The target is UPF0147 protein MK1586 from Methanopyrus kandleri.

Target sequence: MSEARQQSSSEGGGDLSDYEEKFEQCCTLLEQRIIQDDQIPRNVRRAAKQAIEALKEEGQSPGVRASTAISTLEEVVNDQNTPEYARTVLLQVIATLEQVKDEV

Starting nanobody binder, numbered sequentially along its chain: QVQLQESGGGLVQPGGSLRLSCAASGSTISIYNVGWYRQAPGKQREPVAISLIDGGTAYAEPVKGRFTISRDNAQNKVYLQMNSLKPEDTAVYYCWLLDLETNTLSWGQGTQVTVSS

Here is the predicted structure of the unmutated complex.
């Protein structure tokens, strides 16, 4: 099997993939902590889905992808009906995405 | 089993500054996302600031440019520097930690900040 998975033993990848790791982390958080929790209001879950779509829009620069997702999530982070734990998750995603904006 | 203890609240004049501290015990803060919430009289708790493990930060709109979250890993503390304080900043301020691997959220008991002449 000549295409065996290469296992990194010491160092990570290059700097250009840092934003992809952050985007993947954000998508995982939004999916598992927001979208799949039916106790969270529908508009919040919809905003999380839209943010994931923005982060996966490969035709846009990483900065635009991050900015679009941040704008979408900011609309719901201040929603009075959003539970405290969900708002905490949304803030973590926003803080992560702000780092991508600063790097590009 | 992380325990949090806030301090540094008090009475301050409008335009003044105050620095809140949150001492953590039972683990090192370097492995947690940390943040601050506040609760004003008659309102729900609202987010104030967050600091990520990797250094990212975000702030709620009413406090942007006036408040700064920071960490001191040597003392195992989280801080909130509050400048240009306004009466509407009057609230009980809570720190919190979130361990994403265990989904465990820990809260402090809160410290009162009162901005009044």
């Amino acid at each position: 099997m000549s295409e065996a998975r290469q296992q990194s033993s010491s160092e990570g990848g290059g700097d250009l993939s840092d934003y992809e790791e952050k985007f993947e982390q954000c998508c995982t958080l939004l999916e598992q902590r927001i979208i799949q929790d039916d106790q969270i209001p529908r508009n919040v879950r919809r905003a999380a889905k839209q943010a994931i779509e923005a982060l996966k829009e490969e035709g846009q620069s990483p900065g635009v992808r991050a900015s679009t997702a941040i704008s979408t999530l900011e609309e719901v982070v201040n929603d009075q009906n959003t539970p405290e734990y969900a708002r905490t998750v949304l803030l973590q995603v926003i803080a992560t995405l702000e780092q991508v904006k600063d790097e590009v | 089993q992380v325990q949090l203890q806030e301090s540094g609240g008090g009475l301050v004049q409008p335009g003044g500054s105050l620095r809140l501290s949150c001492a953590a015990s039972g683990s090192t803060i370097s492995i947690y996302n940390v943040g601050w919430y506040r609760q004003a009289p008659g309102k729900q708790r609202e987010p104030v600031a967050i600091s990520l493990i990797d250094g990212g930060t975000a702030y709620a709109e009413p406090v942007k440019g006036r408040f700064t979250i920071s960490r001191d890993n040597a003392q195992n503390k989280v801080y909130l520097q509050m400048n240009s304080l306004k009466p509407e900043d009057t609230a009980v301020y809570y720190c919190w930690l979130l361990d994403l691997e265990t989904n465990t959220l820990s809260w402090g008991q809160g410290t009162q900040v009162t901005v009044s002449s």

All structures and binding effects here are computer predictions, not laboratory measurements.

Trial 1: what do the CDR2 mutations L52G, G56L and T57Y do? L52 packs against target A95 and T96, while G56 grazes target A95 and Q99, and T57 target A95 and E98.

Result: Predicted affinity decreases sharply, and no reliable pose emerges. Removing leucine's packing while adding bulk nearby may spoil the loop's fit.

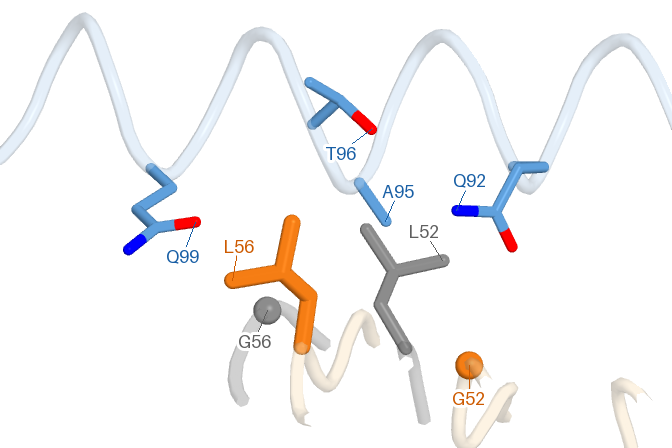
G56L and L52G near target Q92, A95, T96 and Q99, with old side chains gray, new ones orange and target residues blue. Dashes in these pictures mark polar contacts in a single prediction; the text follows the consensus of the predictions, so the two can differ.

Trial 2: how do I50Q, A58F and L100E fare? In CDR2, I50 rests on target L91 and Q92, and A58 on target I94 and A95. L100 in CDR3 brushes target Q92.

Result: The set is predicted to be very harmful, leaving the pose uncertain. This largely nonpolar patch may suit neither polar glutamine nor a bulky ring.

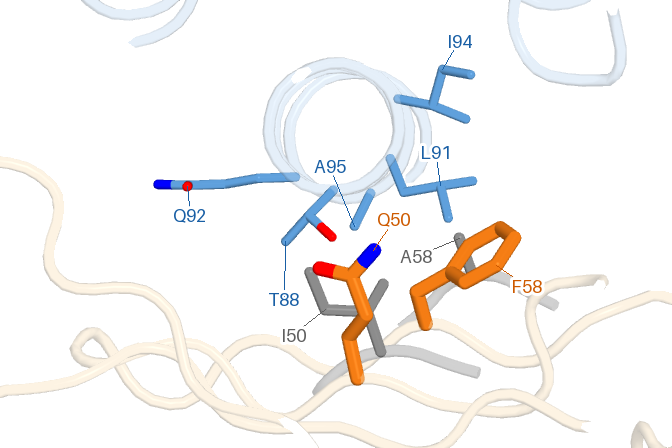
A58F and I50Q near target L91, Q92, I94 and A95.

Trial 3: what about N33E with G55Y? N33 in CDR1 hydrogen-bonds to target Q92, and G55 in CDR2 skims target Q99.

Result: Predicted affinity decreases greatly, with no dependable pose. Glutamate cannot donate a hydrogen bond as asparagine can, and tyrosine may strain the loop, so either could be responsible.

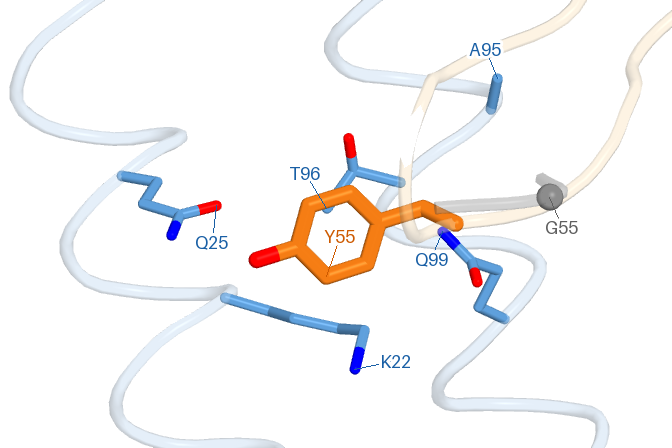
G55Y, overlaid on the earlier pose, near target A95, T96 and Q99.

Trial 4: what happens in CDR3 with L98F, L100D and E101S? Both leucines lightly touch target Q92, and E101 has no lasting contact.

Result: Predicted affinity increases, and this becomes the working design. F98 packs against target T88 and Q92, while D100 forms a salt bridge and a backbone hydrogen bond with target R33. S101 stays free. Added packing and charge pairing could both contribute.

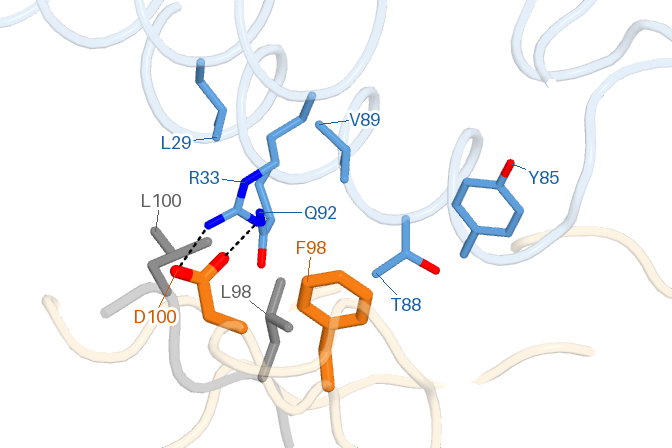
L98F and L100D near target R33, T88 and Q92.

Trial 5: what follows from N33K and G55S? N33 hydrogen-bonds to target Q92, and G55 grazes target Q99.

Result: The pair is predicted to be very harmful. K33 keeps the bond and also packs on target Q92, while S55 makes no stable contact. The contacts do not explain so large a loss.

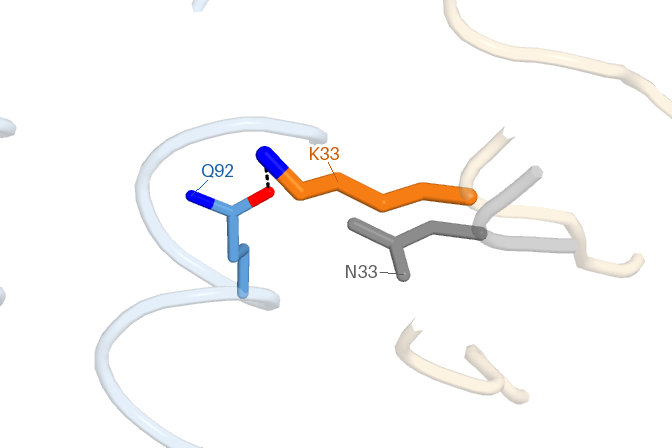
N33K beside target Q92.

Trial 6: how does the binder respond to G56L, T57I and L105F? G56 and T57 lie lightly against the target around A95, and L105 in CDR3 brushes target E84 and T88.

Result: Predicted affinity decreases steeply, and the binder cannot be placed reliably. G56L also appeared in trial 1, hinting that this position has little room.

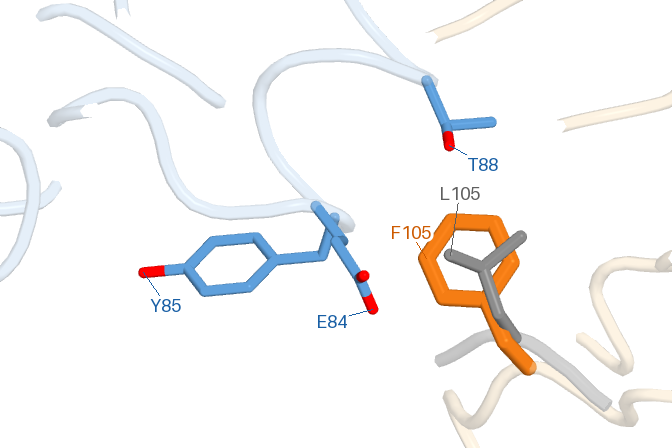
L105F, overlaid on the earlier pose, near target E84, Y85 and T88.

Trial 7: what do D100K and S101D change? D100 holds target R33 by a salt bridge and a backbone hydrogen bond, while S101 has no regular partner.

Result: Together they are predicted to be very harmful. K100 retains only the backbone bond, and D101 finds no partner. A positive lysine near the target's arginine is a plausible cause.

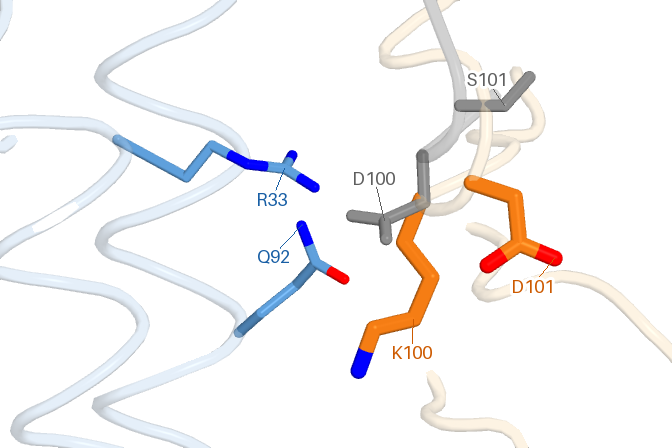
D100K and S101D near target R33 and Q92.

Trial 8: what is the effect of T57M with W96E? T57 skims target A95 and E98, and W96 in CDR3 packs against target T88.

Result: Predicted affinity decreases. M57 touches as lightly as threonine, but E96 loses the packing, and D100's salt bridge to target R33 disappears. Glutamate probably cannot replace tryptophan's broad surface.

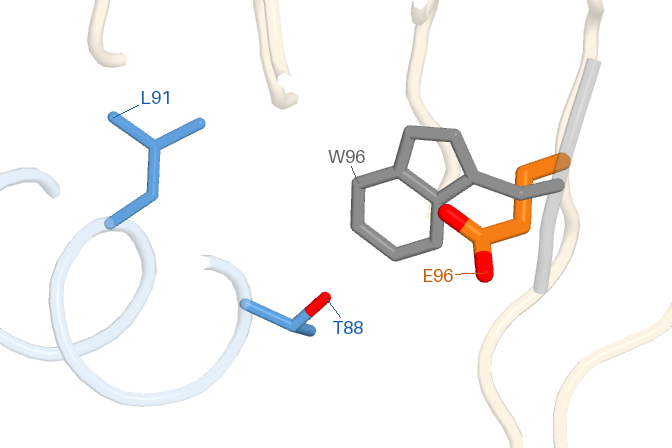
W96E near target T88 and L91.

Trial 9: what does T57N do alone? The threonine has only glancing contact with target A95 and E98.

Result: The mutation is predicted to be harmful. N57 grazes only target A95, although binder Q44 gains a hydrogen bond to the backbone of target Q80. These small changes offer no clear explanation.

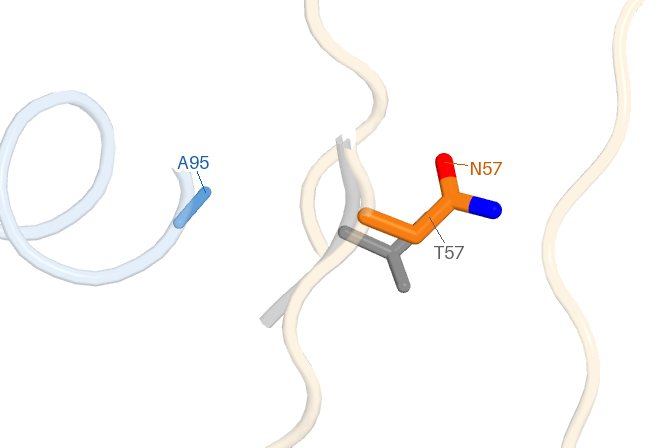
T57N beside target A95.

Trial 10: what comes of N33H, L52P and N103H? N33 bonds to target Q92, and L52 packs on target Q92, A95 and T96. N103 in CDR3 now just brushes target R33, Y85 and V89.

Result: Predicted affinity decreases sharply, without a trustworthy pose. Proline may distort CDR2 and remove packing, though the histidines could share the blame.

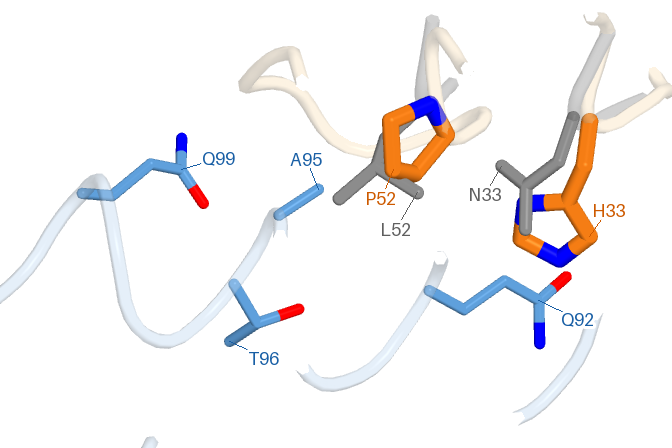
L52P and N33H, overlaid on the earlier pose, near target Q92, A95 and T96.

Trial 11: how do I50R and F98I fare? I50 lies against target L91 and Q92, and F98 against target T88 and Q92.

Result: This pair is predicted to be harmful, and the binder adopts a different pose. R50 packs on target Q36 and hydrogen-bonds to its backbone, while I98 meets target L29 and Q32. A long, charged arginine may fit poorly against target L91.

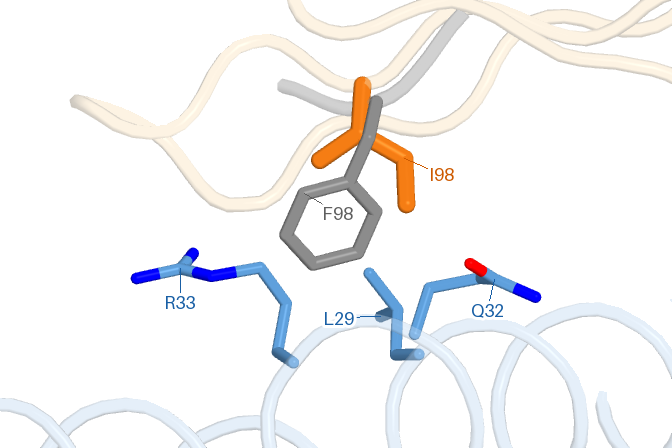
F98I near target L29, Q32 and R33, with the old binder overlaid on the new pose.

Trial 12: what about L52T and L105H? L52 covers target Q92, A95 and T96, while L105 grazes target E84 and T88.

Result: Predicted affinity decreases greatly. T52 packs only on target A95, and H105 loses steady contact. Binder D54 and G56 gain backbone bonds to target Q99, but framework Y37 and R45 lose hydrogen bonds to target E84 and R87. Threonine may be too short to replace leucine.

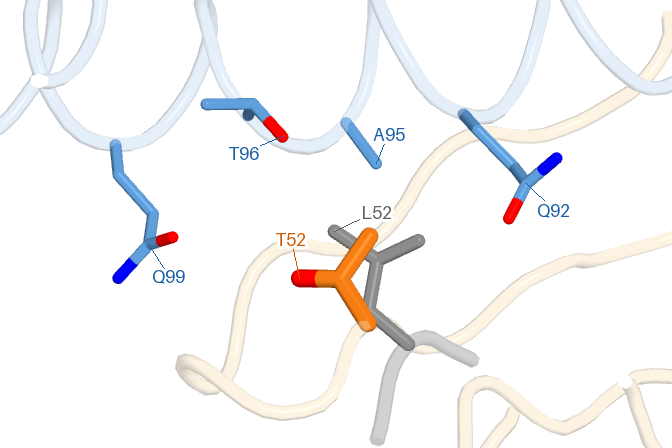
L52T near target Q92, A95 and T96.

Trial 13: what happens with F98D? The phenylalanine ring packs against target T88 and Q92.

Result: Predicted affinity decreases. D98 only skims target R33 and Q92. It probably gives up packing and brings in a charge that finds no firm partner.

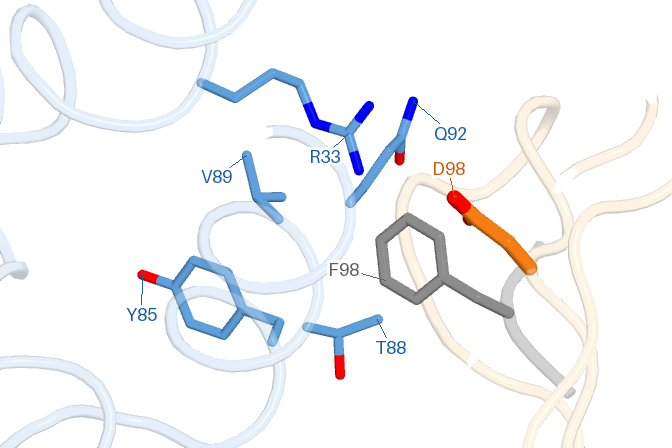
F98D near target R33, T88 and Q92.

Trial 14: what does F98G do at the same position? It removes the side chain that lies on target T88 and Q92.

Result: The mutation is predicted to be helpful and joins the working design. G98 has no lasting contact, but the backbones of D100 and S101 gain hydrogen bonds to target Q92 and R33 respectively, and framework E46 forms a salt bridge with target R87. D100's salt bridge goes, as do the bonds from Y37 to target E84 and R45 to target R87. Glycine may let CDR3 settle in a way that the larger residues do not.

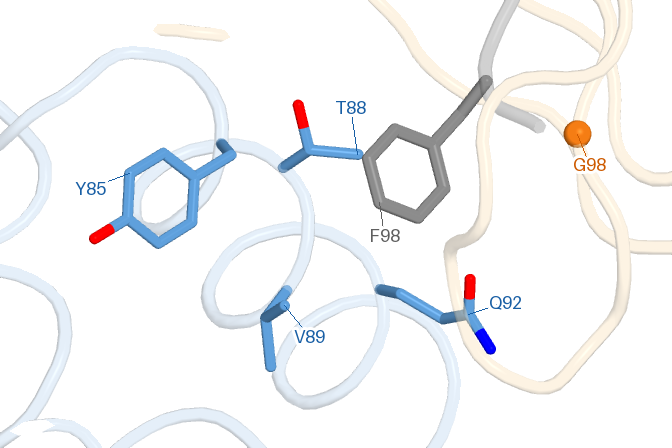
F98G near target T88, V89 and Q92.

Trial 15: what follows from G55S, T102I and N103S? T102 in CDR3 hydrogen-bonds to target R33 and packs on target V89 and Q92. G55 brushes target Q99, and N103 target R33.

Result: Predicted affinity decreases steeply. I102 adds packing on target L29 and T88 but cannot keep the hydroxyl's bond. S103 loses contact, and N33 loses its bond to target Q92. These polar links may outweigh extra packing, although G55S, shared with trial 5, is also suspect.

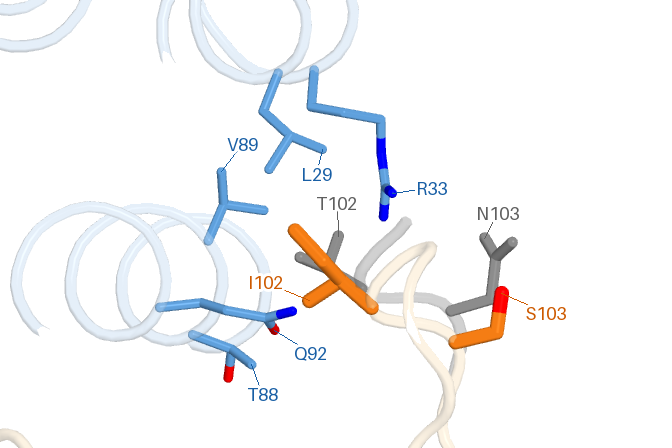
T102I and N103S near target L29, R33, T88, V89 and Q92.

Trial 16: what does G56R do by itself? G56 lightly touches target A95 and Q99.

Result: It is predicted to be very harmful, and no reliable pose forms despite acidic target residues nearby. Together with the leucine variants, this suggests that the position needs glycine's small size or backbone freedom.

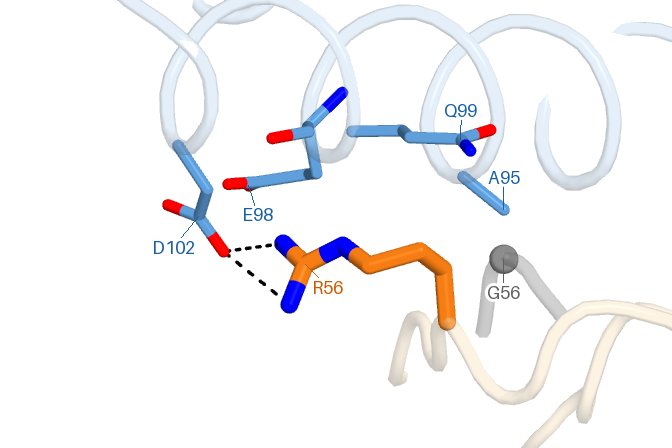
G56R near target A95, E98, Q99 and D102.

Trial 17: how do I53P and S101W fare? I53 in CDR2 has no steady contact, and S101 bonds to target R33 through its backbone.

Result: Predicted affinity increases, and both mutations enter the working design. W101 keeps the backbone bond and packs on target T28 and L29. T102 gains packing on target T88, while L52 loses it on target Q92. The ring's added coverage is a plausible reason, but P53, though making no contact, may help by stiffening CDR2.

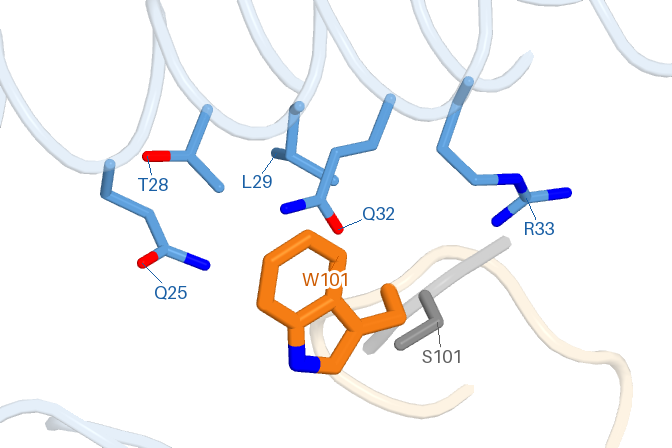
S101W near target T28, L29 and R33.

Trial 18: what is the effect of L52I, G55E and T57V? L52 packs on target A95 and T96, G55 grazes target Q99, and T57 skims target A95 and E98.

Result: The set is predicted to be harmful. All three keep their partners, but T102 loses its bond to target R33 and trades packing on target Q92 for a hydrogen bond. I50 moves from target Q92 to T88. A subtle shift in fit may be responsible.

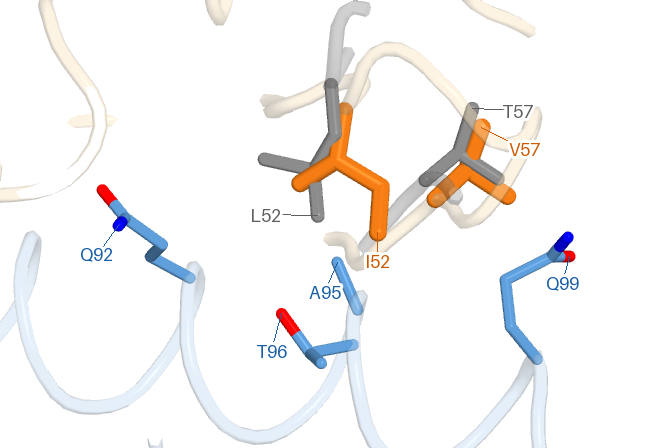
L52I and T57V near target A95 and T96.

Trial 19: what do N33L, D54V and G55V do? N33 hydrogen-bonds to target Q92, the backbone of D54 in CDR2 bonds to target Q99, and G55 brushes that same glutamine.

Result: Predicted affinity decreases sharply, and the pose is unresolved. Leucine cannot make asparagine's bond, and two branched valines may distort the CDR2 turn.

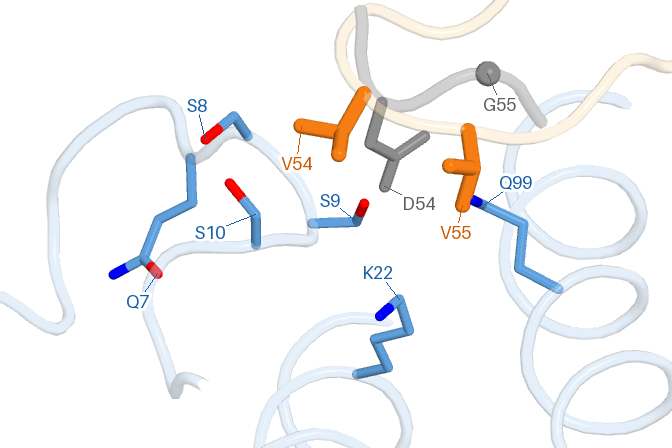
D54V and G55V, overlaid on the earlier pose, near target K22 and Q99.

The best design is the working design from trial 17, carrying I53P, L98G, L100D and E101W relative to the start. Its predicted affinity is much higher, and its interface is modelled with confidence.

Final sequence: QVQLQESGGGLVQPGGSLRLSCAASGSTISIYNVGWYRQAPGKQREPVAISLPDGGTAYAEPVKGRFTISRDNAQNKVYLQMNSLKPEDTAVYYCWLGDDWTNTLSWGQGTQVTVSS

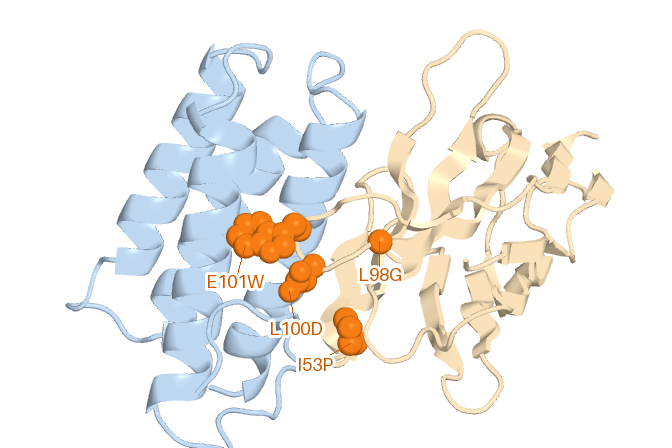
The final complex, with the target pale blue, the binder pale orange and side chains that differ from the start as orange spheres.

The predictions favor a binder that covers the target's helical face from T88 to T96 with nonpolar side chains: W96 on target T88, I50 on target L91 and Q92, L52 on target A95 and T96, and a small A58 against target L91, I94 and A95. Polar partners complete the site. N33 and the D100 backbone bond to target Q92, and the D54 and G56 backbones to target Q99. In the framework, Y37 bonds to target T88, while R45, E46 and K64 form salt bridges with target E84, R87 and E74 respectively.

In CDR3, the predictions favor glycine at 98, a large aromatic at 101 over target T28 and L29, and a threonine at 102 that both packs and bonds to target R33. Used alone, arginine at binder position 56, asparagine at 57 and aspartate at 98 each lower predicted affinity. With less certainty, because the mutations came in groups, the predictions also advise against replacing N33, L52 or G55, putting polar or charged residues at 50 or 96, and placing a positive charge at 100 beside target R33.